Our target is a DUF3303 domain-containing protein, and our binder is an antibody Fv with a heavy and a light chain. The site lies mostly along the target's strands, with a helix and nearby loops contributing.

Here is the target: MTNRIKFIWDFHGPNGKPTAEHHIKHLGEFVEAKNLQNTILGVEQITPNHHIAFLVVDKELMDSLRAILKPNRGQYYEEE

And here is the starting design: VH: QITLKESGPTLVKPTQTLTLTCTFSGFSLSTPGVAVSWIRQPPGKALEWLASIMLIDWRDYNPSLKSRLTVTKDTSKNQVVLTMTNMDPVDTATYYCARIYLTTLDYWGQGTLVTVSS VL: DIQMTQSPSSLSTSVGDRVTITCRASQDIGGRLAWYQQKPGKAPKLLIYDASDLQSGVASRFSGSGSGTDFTFTISSLQPEDVATYFCQQKEDLPPTFGQGTKLEIK

This is the structural model for those sequences.
Amino acid sequence: MTNRIKFIWDFHGPNGKPTAEHHIKHLGEFVEAKNLQNTILGVEQITPNHHIAFLVVDKELMDSLRAILKPNRGQYYEEE
Amino acid sequence: QITLKESGPTLVKPTQTLTLTCTFSGFSLSTPGVAVSWIRQPPGKALEWLASIMLIDWRDYNPSLKSRLTVTKDTSKNQVVLTMTNMDPVDTATYYCARIYLTTLDYWGQGTLVTVSS
Amino acid sequence: DIQMTQSPSSLSTSVGDRVTITCRASQDIGGRLAWYQQKPGKAPKLLIYDASDLQSGVASRFSGSGSGTDFTFTISSLQPEDVATYFCQQKEDLPPTFGQGTKLEIK
Repeated sequence: MTNRIKFIWDFHGPNGKPTAEHHIKHLGEFVEAKNLQNTILGVEQITPNHHIAFLVVDKELMDSLRAILKPNRGQYYEEE
Repeated sequence: QITLKESGPTLVKPTQTLTLTCTFSGFSLSTPGVAVSWIRQPPGKALEWLASIMLIDWRDYNPSLKSRLTVTKDTSKNQVVLTMTNMDPVDTATYYCARIYLTTLDYWGQGTLVTVSS
Repeated sequence: DIQMTQSPSSLSTSVGDRVTITCRASQDIGGRLAWYQQKPGKAPKLLIYDASDLQSGVASRFSGSGSGTDFTFTISSLQPEDVATYFCQQKEDLPPTFGQGTKLEIK
């Protein structure tokens, strides 16, 4: 029932995948340190030269976490 | 076919508020990765980014102009509206709206020249 | 704000010549740079994104390279329709900022 948003970090080029994976480690540490609930973390390949890291959070946290984490973009997370 | 078009006044007096509407077709703000941005270009000068907005309540403003700018949207009408307060002759420029897709400005409107003069 | 400095400010050359335009960022922007073409009275057109990736529908004579602070835009063989002003833009930090442009003319 709760709307969630997906923060996205875009990484391009041959180092895109390992950079996205490194970023996810950082995000995981942040999630643990702040004891955030209802989160999803991941890496996704958009194309061979474009990878993303993402963090899904409750929408009510969008403005506070956006200011801290500075994702490149965001969208509604499609709940299953 | 993706298009954007700016509409609004072409002449504004100093201190007045400018309101511009971007009407677009061929895409929706509901499309993942999409945002709409406002950019201006004073005659003979560099482009200056003003603001952007996306479907979630995520708005970004140029920090140097933030107190004067408001961007809003009507997703059902495929419109984005820019409001800029306290206009001054130095704000005379061509104003563009453009689509952001995956962080890149890939389609631009034709632009509208706004002259600020008494 | 990240300042983008283009060089040269204007360039006059012949059809068929190789054209090189540079853009320097005041701080490291990785590869988060785009190149635009703007003809008089028209809106900018995206040519290259992410420093080196060619936008769909753009002629292969256009290319870009670079990372960090120094970037290069190249037209391998100048055509008459390439007369325009060319701008770089960084998208690393808010606000996204543009170079002042390079006006390209044919002799």

Every structure and binding outcome that follows is computed, not measured. Numbering runs sequentially along each chain. I call binder residues heavy or light, and all others belong to the target.

At the start, most contacts come from CDR-H2. Heavy Met54, Leu55, Ile56 and Trp58 lie against the target around Gly74 and Tyr76, while heavy Asp57 and Asp60 form salt bridges with target Lys59 and Arg66, respectively. The light chain reaches target Asp10 and His12.

## Candidate 1: heavy W58Y

The heavy W58Y mutant should bind far less avidly than the starting design. In CDR-H2, the tryptophan rests against Phe7, Arg66, Pro71, Arg73 and Gly74. With tyrosine, no reliable complex emerges. Presumably the smaller ring cannot cover this broad patch.

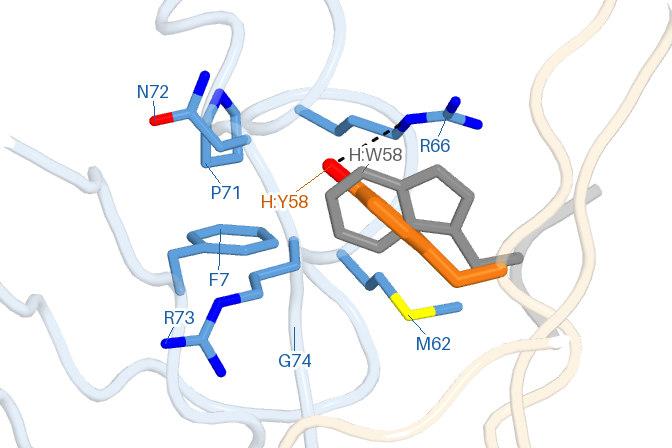
Heavy W58Y, with the old side chain gray, the new one orange, and target residues including Phe7, Arg66 and Pro71 blue. Here and below, any dashes link polar atoms that lie close in one sampled model; a bond that most other predictions lack is treated as absent in the text.

## Candidate 2: heavy R59I

The computed verdict on heavy R59I is improved binding. Both CDR-H2 residues hydrogen-bond to Arg66 through their backbone. Elsewhere, the heavy Gly33 backbone gains a bond to Gln75, and heavy Met54 meets Arg73. Removing a positive charge near this arginine-rich surface may help. We carry this mutation forward.

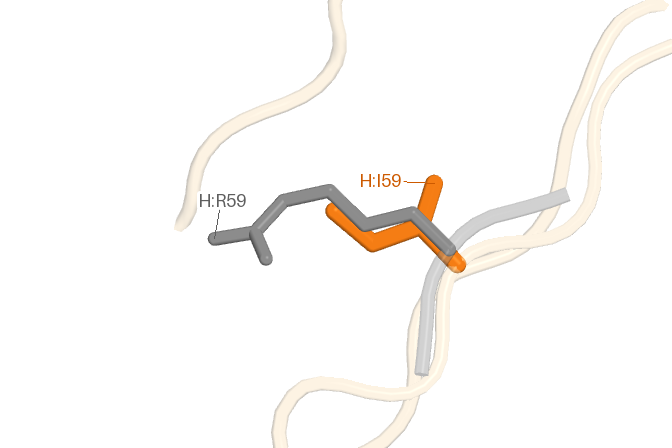
Heavy R59I, with no target residue near enough to show.

## Candidate 3: heavy I56E

After heavy I56E, predicted binding is sharply reduced. The CDR-H2 isoleucine nestles against Met62, Gly74, Gln75 and Tyr76, whereas the glutamate variant cannot be placed with confidence. Burying a charge in that snug spot is probably costly.

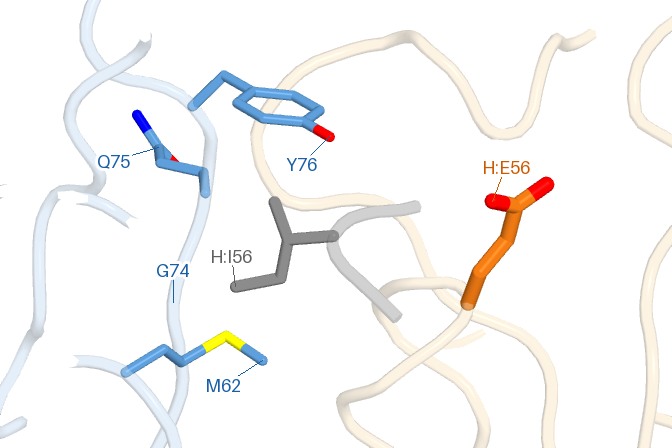
Heavy I56E laid onto the earlier pose, beside target Met62, Gly74, Gln75 and Tyr76.

## Candidate 4: heavy W58Y

Heavy W58Y, now alongside heavy Ile59, is expected to make a much worse binder. The tryptophan's patch here also includes Asn72, and tyrosine again leaves the docking uncertain. Changing the neighbor evidently does not make up for losing the indole.

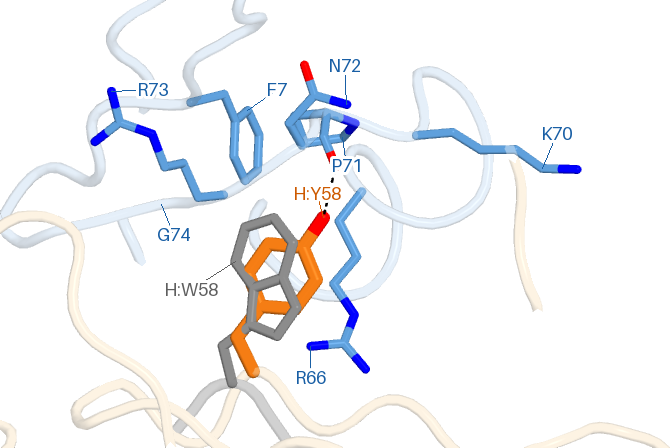
Heavy W58Y among target residues including Phe7, Arg66, Pro71 and Asn72.

## Candidate 5: light R32M

The model suggests that light R32M leaves affinity about where it was. In CDR-L1, methionine keeps the arginine's packing against His12 but gives up its hydrogen bond to the Asp10 backbone. Meanwhile, the light Asp50 backbone gains a bond to Asn49. The lost bond seems dispensable or compensated. Arginine stays.

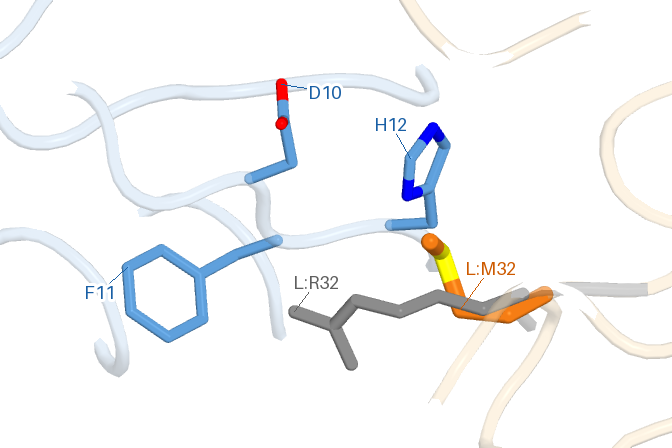
Light R32M beside target Asp10, Phe11 and His12.

## Candidate 6: heavy M54Q

In this binder, heavy M54Q reduces predicted binding. This CDR-H2 position trades packing against Arg73 for a hydrogen bond to the Gly74 backbone, and heavy Gly33 loses its bond to Gln75. Perhaps a side chain of glutamine's length makes the new bond only awkwardly.

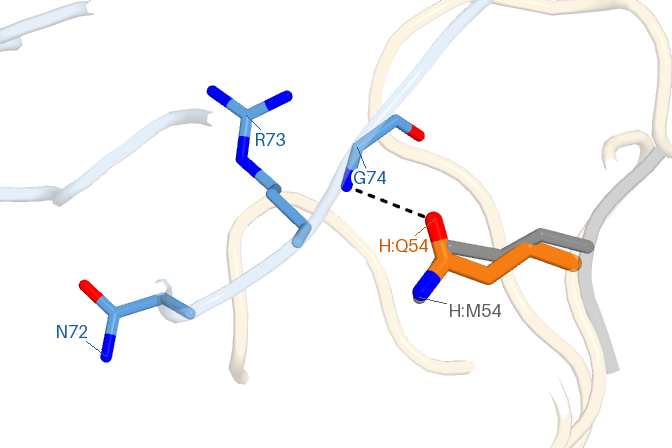
Heavy M54Q beside target Asn72, Arg73 and Gly74.

## Candidate 7: light G31K

The light G31K mutant should bind much as the best design so far does. The CDR-L1 glycine only grazes His12, and lysine finds no lasting partner. The bond from heavy Gly33 to Gln75 disappears here too, so it probably counts for little alone. We keep glycine.

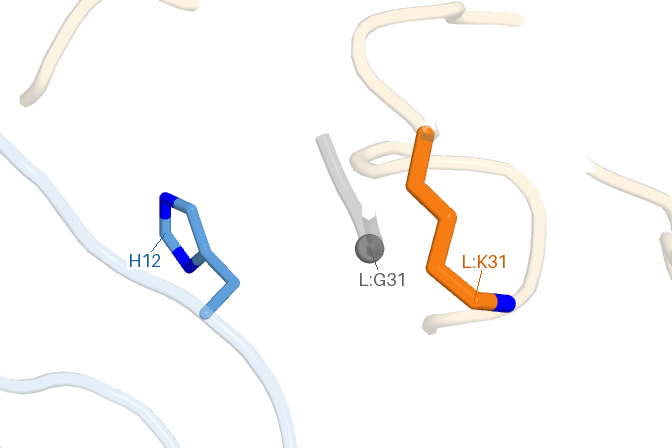
Light G31K near target His12.

## Candidate 8: heavy L102I

The modelled verdict on heavy L102I is essentially unchanged binding. Leucine in CDR-H3 brushes Ile46, His50 and Arg73, while isoleucine settles against Arg73. The two hydrophobic isomers seem to serve equally, and leucine stays.

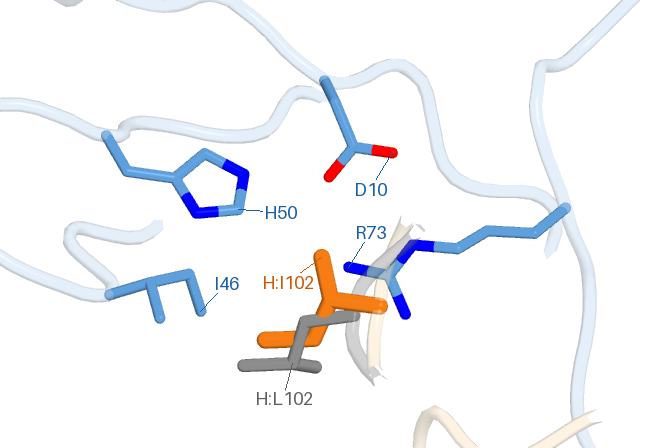
Heavy L102I with target Asp10, Ile46, His50 and Arg73.

## Candidate 9: light D53T

After light D53T, predicted binding is about the same. The CDR-L2 aspartate hardly reaches Asn49, threonine holds no stable contact, and heavy Gly33 again lets go of Gln75. There is apparently little to lose at this edge, and we leave it as it was.

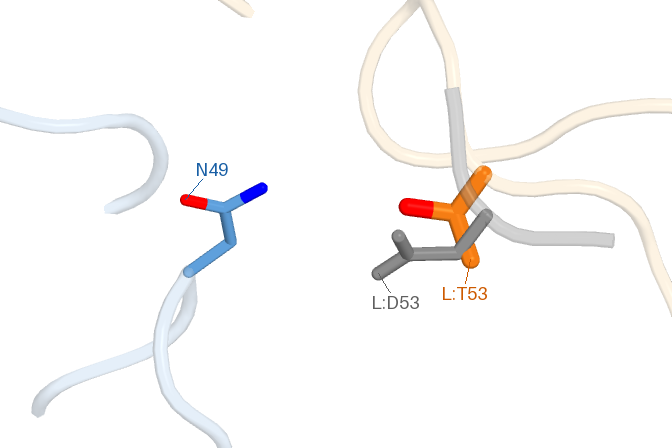
Light D53T near target Asn49.

## Candidate 10: heavy W58M

Heavy W58M is expected to make a worse binder. Methionine retains Arg66, Pro71 and Arg73 but loses Phe7, Asn72 and Gly74, and the heavy Gly33 bond also drops out. Hydrophobicity alone seems a poor substitute for tryptophan's wide, flat face.

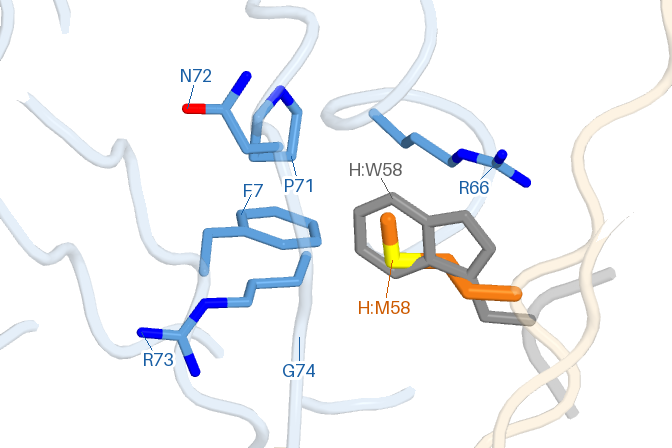
Heavy W58M among target residues including Phe7, Arg66, Pro71 and Arg73.

## Candidate 11: heavy D57I

The model suggests that heavy D57I leaves affinity far lower than before. The aspartate pairs with Lys59, and isoleucine yields no trustworthy binding arrangement. The lost salt bridge may be responsible, or the branched side chain may distort CDR-H2 between two closely packed neighbors.

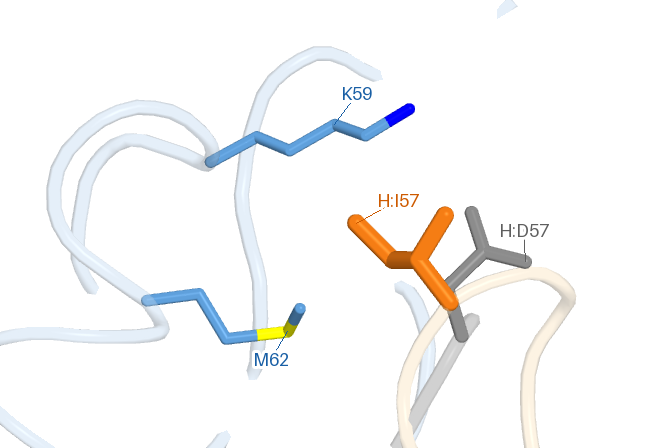
Heavy D57I beside target Lys59 and Met62.

## Candidate 12: light S52N

In this binder, light S52N makes little difference to predicted binding. Serine in CDR-L2 skims Asn49, asparagine engages nothing consistently, and the heavy Gly33 bond is absent again. The position looks peripheral, and serine stays.

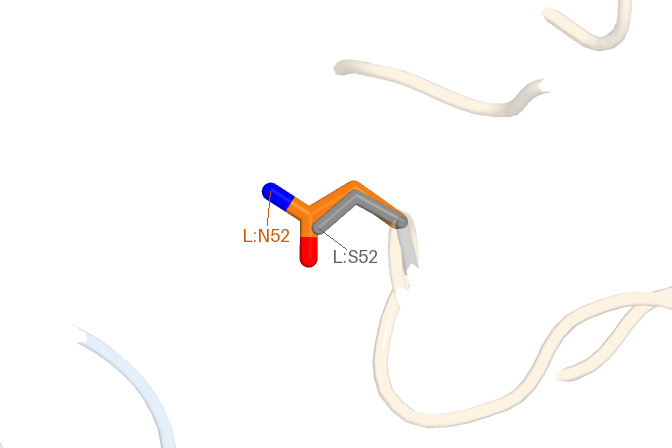
Light S52N, with the old binder laid onto the new pose and no target residue close enough to draw.

## Candidate 13: heavy M54N

The heavy M54N mutant should bind more avidly than the best design so far. Methionine's contact with Arg73 gives way to a hydrogen bond to the Gly74 backbone. In addition, heavy Ile56 reaches Ile5, heavy Thr103 meets Arg73, and light Ser52 bonds to Asn49. Glutamine also bonds to Gly74 yet fares worse, so I infer that the shorter amide lets the surfaces sit closer. We carry this mutation forward.

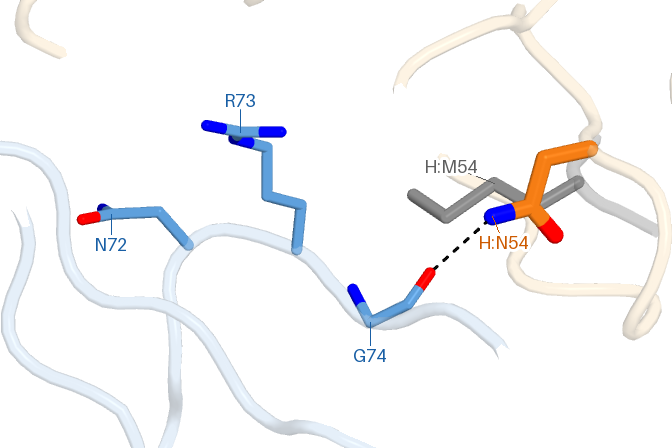
Heavy M54N beside target Asn72, Arg73 and Gly74.

## Candidate 14: heavy T103Y

The computed verdict on heavy T103Y is greatly reduced binding. Threonine in CDR-H3 fits against Asp10 and Arg73. Tyrosine lies against His50 and Arg73, even hydrogen-bonding to the latter. However, heavy Ile56 swaps Gly74 for Lys59, and light Asp50 and light Ser52 lose their bonds to His12 and Asn49. The bulky ring probably pushes the wider interface out of position.

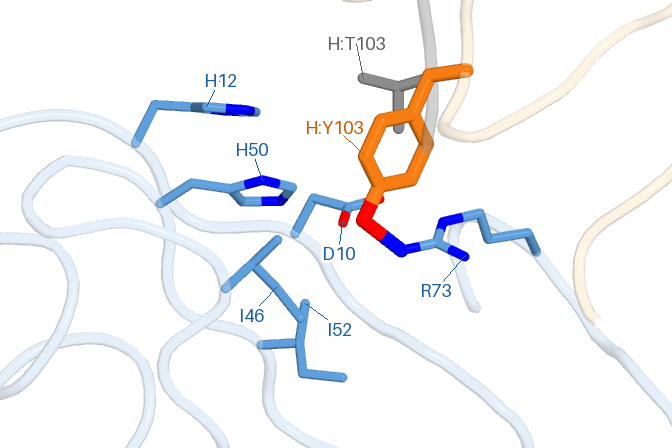
Heavy T103Y among target residues including Asp10, His12, His50 and Arg73.

## Candidate 15: light D50E

After light D50E, predicted binding is reduced. Aspartate hydrogen-bonds to His12, whereas glutamate keeps no regular contact, and light Ser52 and light Asp53 both lose bonds to Asn49. Since the charge is unchanged, the extra length is the likely problem for CDR-L2.

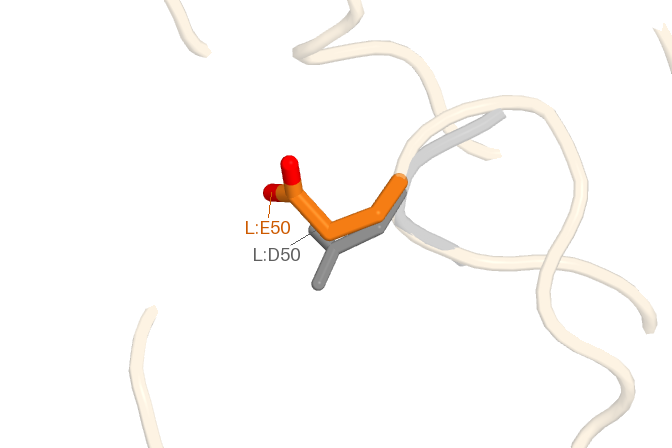
Light D50E, with the old binder laid onto the new pose and no target residue within drawing range.

## Candidate 16: heavy G33D

Heavy G33D is expected to make a better binder. This CDR-H1 position keeps its backbone bond to Gln75 and adds a side-chain bond to it, plus a salt bridge with Arg73. Heavy Leu102 gains Ile46, while heavy Thr103 loses Arg73. A carboxylate plausibly complements a positive, polar spot that glycine leaves unfilled. We keep the aspartate.

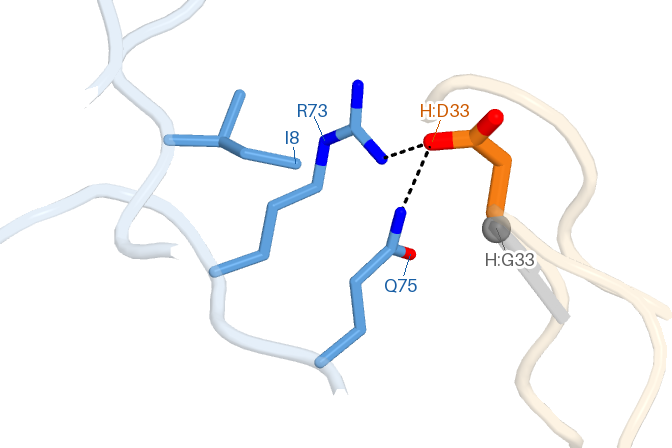
Heavy G33D beside target Ile8, Arg73 and Gln75.

## Candidate 17: heavy I59V

The model suggests that heavy I59V leaves affinity roughly where it was. The backbone bond to Arg66 persists, which may explain why trimming this CDR-H2 side chain matters so little. Isoleucine stays.

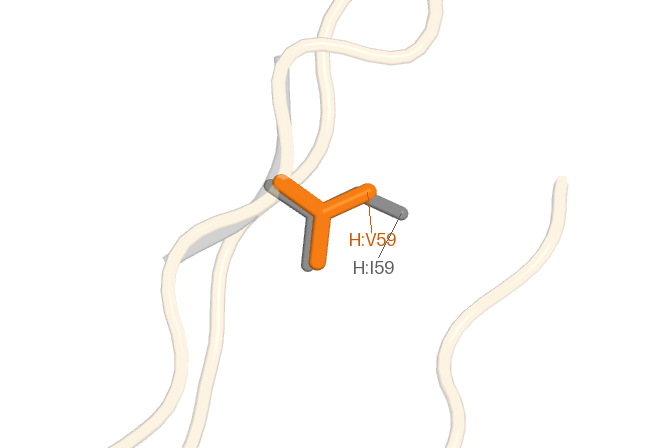
Heavy I59V, with no target residue close enough to appear.

## Candidate 18: light R32A

In this binder, light R32A boosts predicted binding. Alanine loses the bond to the Asp10 backbone but still touches His12. Around it, light Gly31 forms a backbone-to-backbone hydrogen bond with His12, light Lys91 packs against that histidine, and light Ser67 in the framework meets Pro14. Methionine is neutral in an earlier background, so small size may be what lets CDR-L1 approach. We keep the alanine.

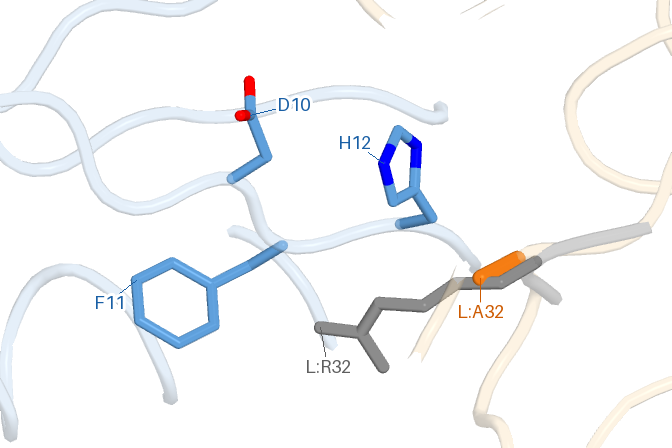
Light R32A beside target Asp10, Phe11 and His12.

## What this target wants

The best design overall combines heavy G33D/M54N/R59I with light R32A. It is predicted to bind far better than the start, with a confidently modelled interface.

Here is its sequence: VH: QITLKESGPTLVKPTQTLTLTCTFSGFSLSTPDVAVSWIRQPPGKALEWLASINLIDWIDYNPSLKSRLTVTKDTSKNQVVLTMTNMDPVDTATYYCARIYLTTLDYWGQGTLVTVSS VL: DIQMTQSPSSLSTSVGDRVTITCRASQDIGGALAWYQQKPGKAPKLLIYDASDLQSGVASRFSGSGSGTDFTFTISSLQPEDVATYFCQQKEDLPPTFGQGTKLEIK

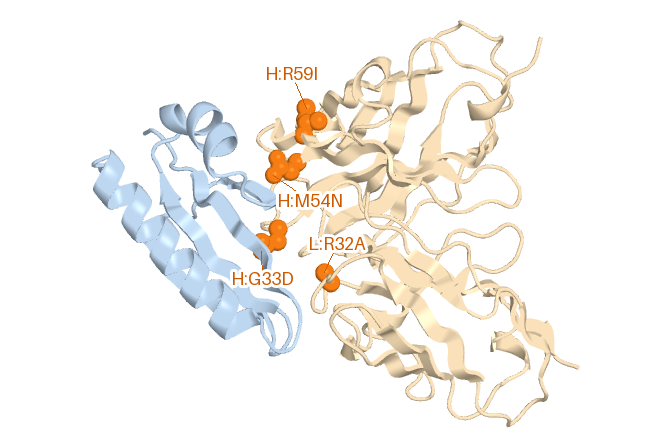
The whole final complex, with the target pale blue, the binder pale orange, and side chains that differ from the start as orange spheres.

The predictions favor a hydrophobic center in CDR-H2, with heavy Trp58 spread across Phe7, Arg66 and Pro71, and heavy Ile56 against the strand from Gly74 to Tyr76. Around that center they favor short polar side chains: heavy Asn54 for the Gly74 backbone, heavy Asp33 for Arg73 and Gln75, and light Asp50 for His12. Heavy Asp57 is preferred to isoleucine, although its salt bridge is absent from the final interface. Heavy Leu55 and heavy Asp60 contact Tyr76 and Arg66, but remain untested.

They also favor a small residue at light 32, and isoleucine or valine at heavy 59. What they counsel against is shrinking heavy Trp58, putting a negative charge at heavy 56, crowding heavy 103 with a large ring, or lengthening the polar side chains at heavy 54 and light 50.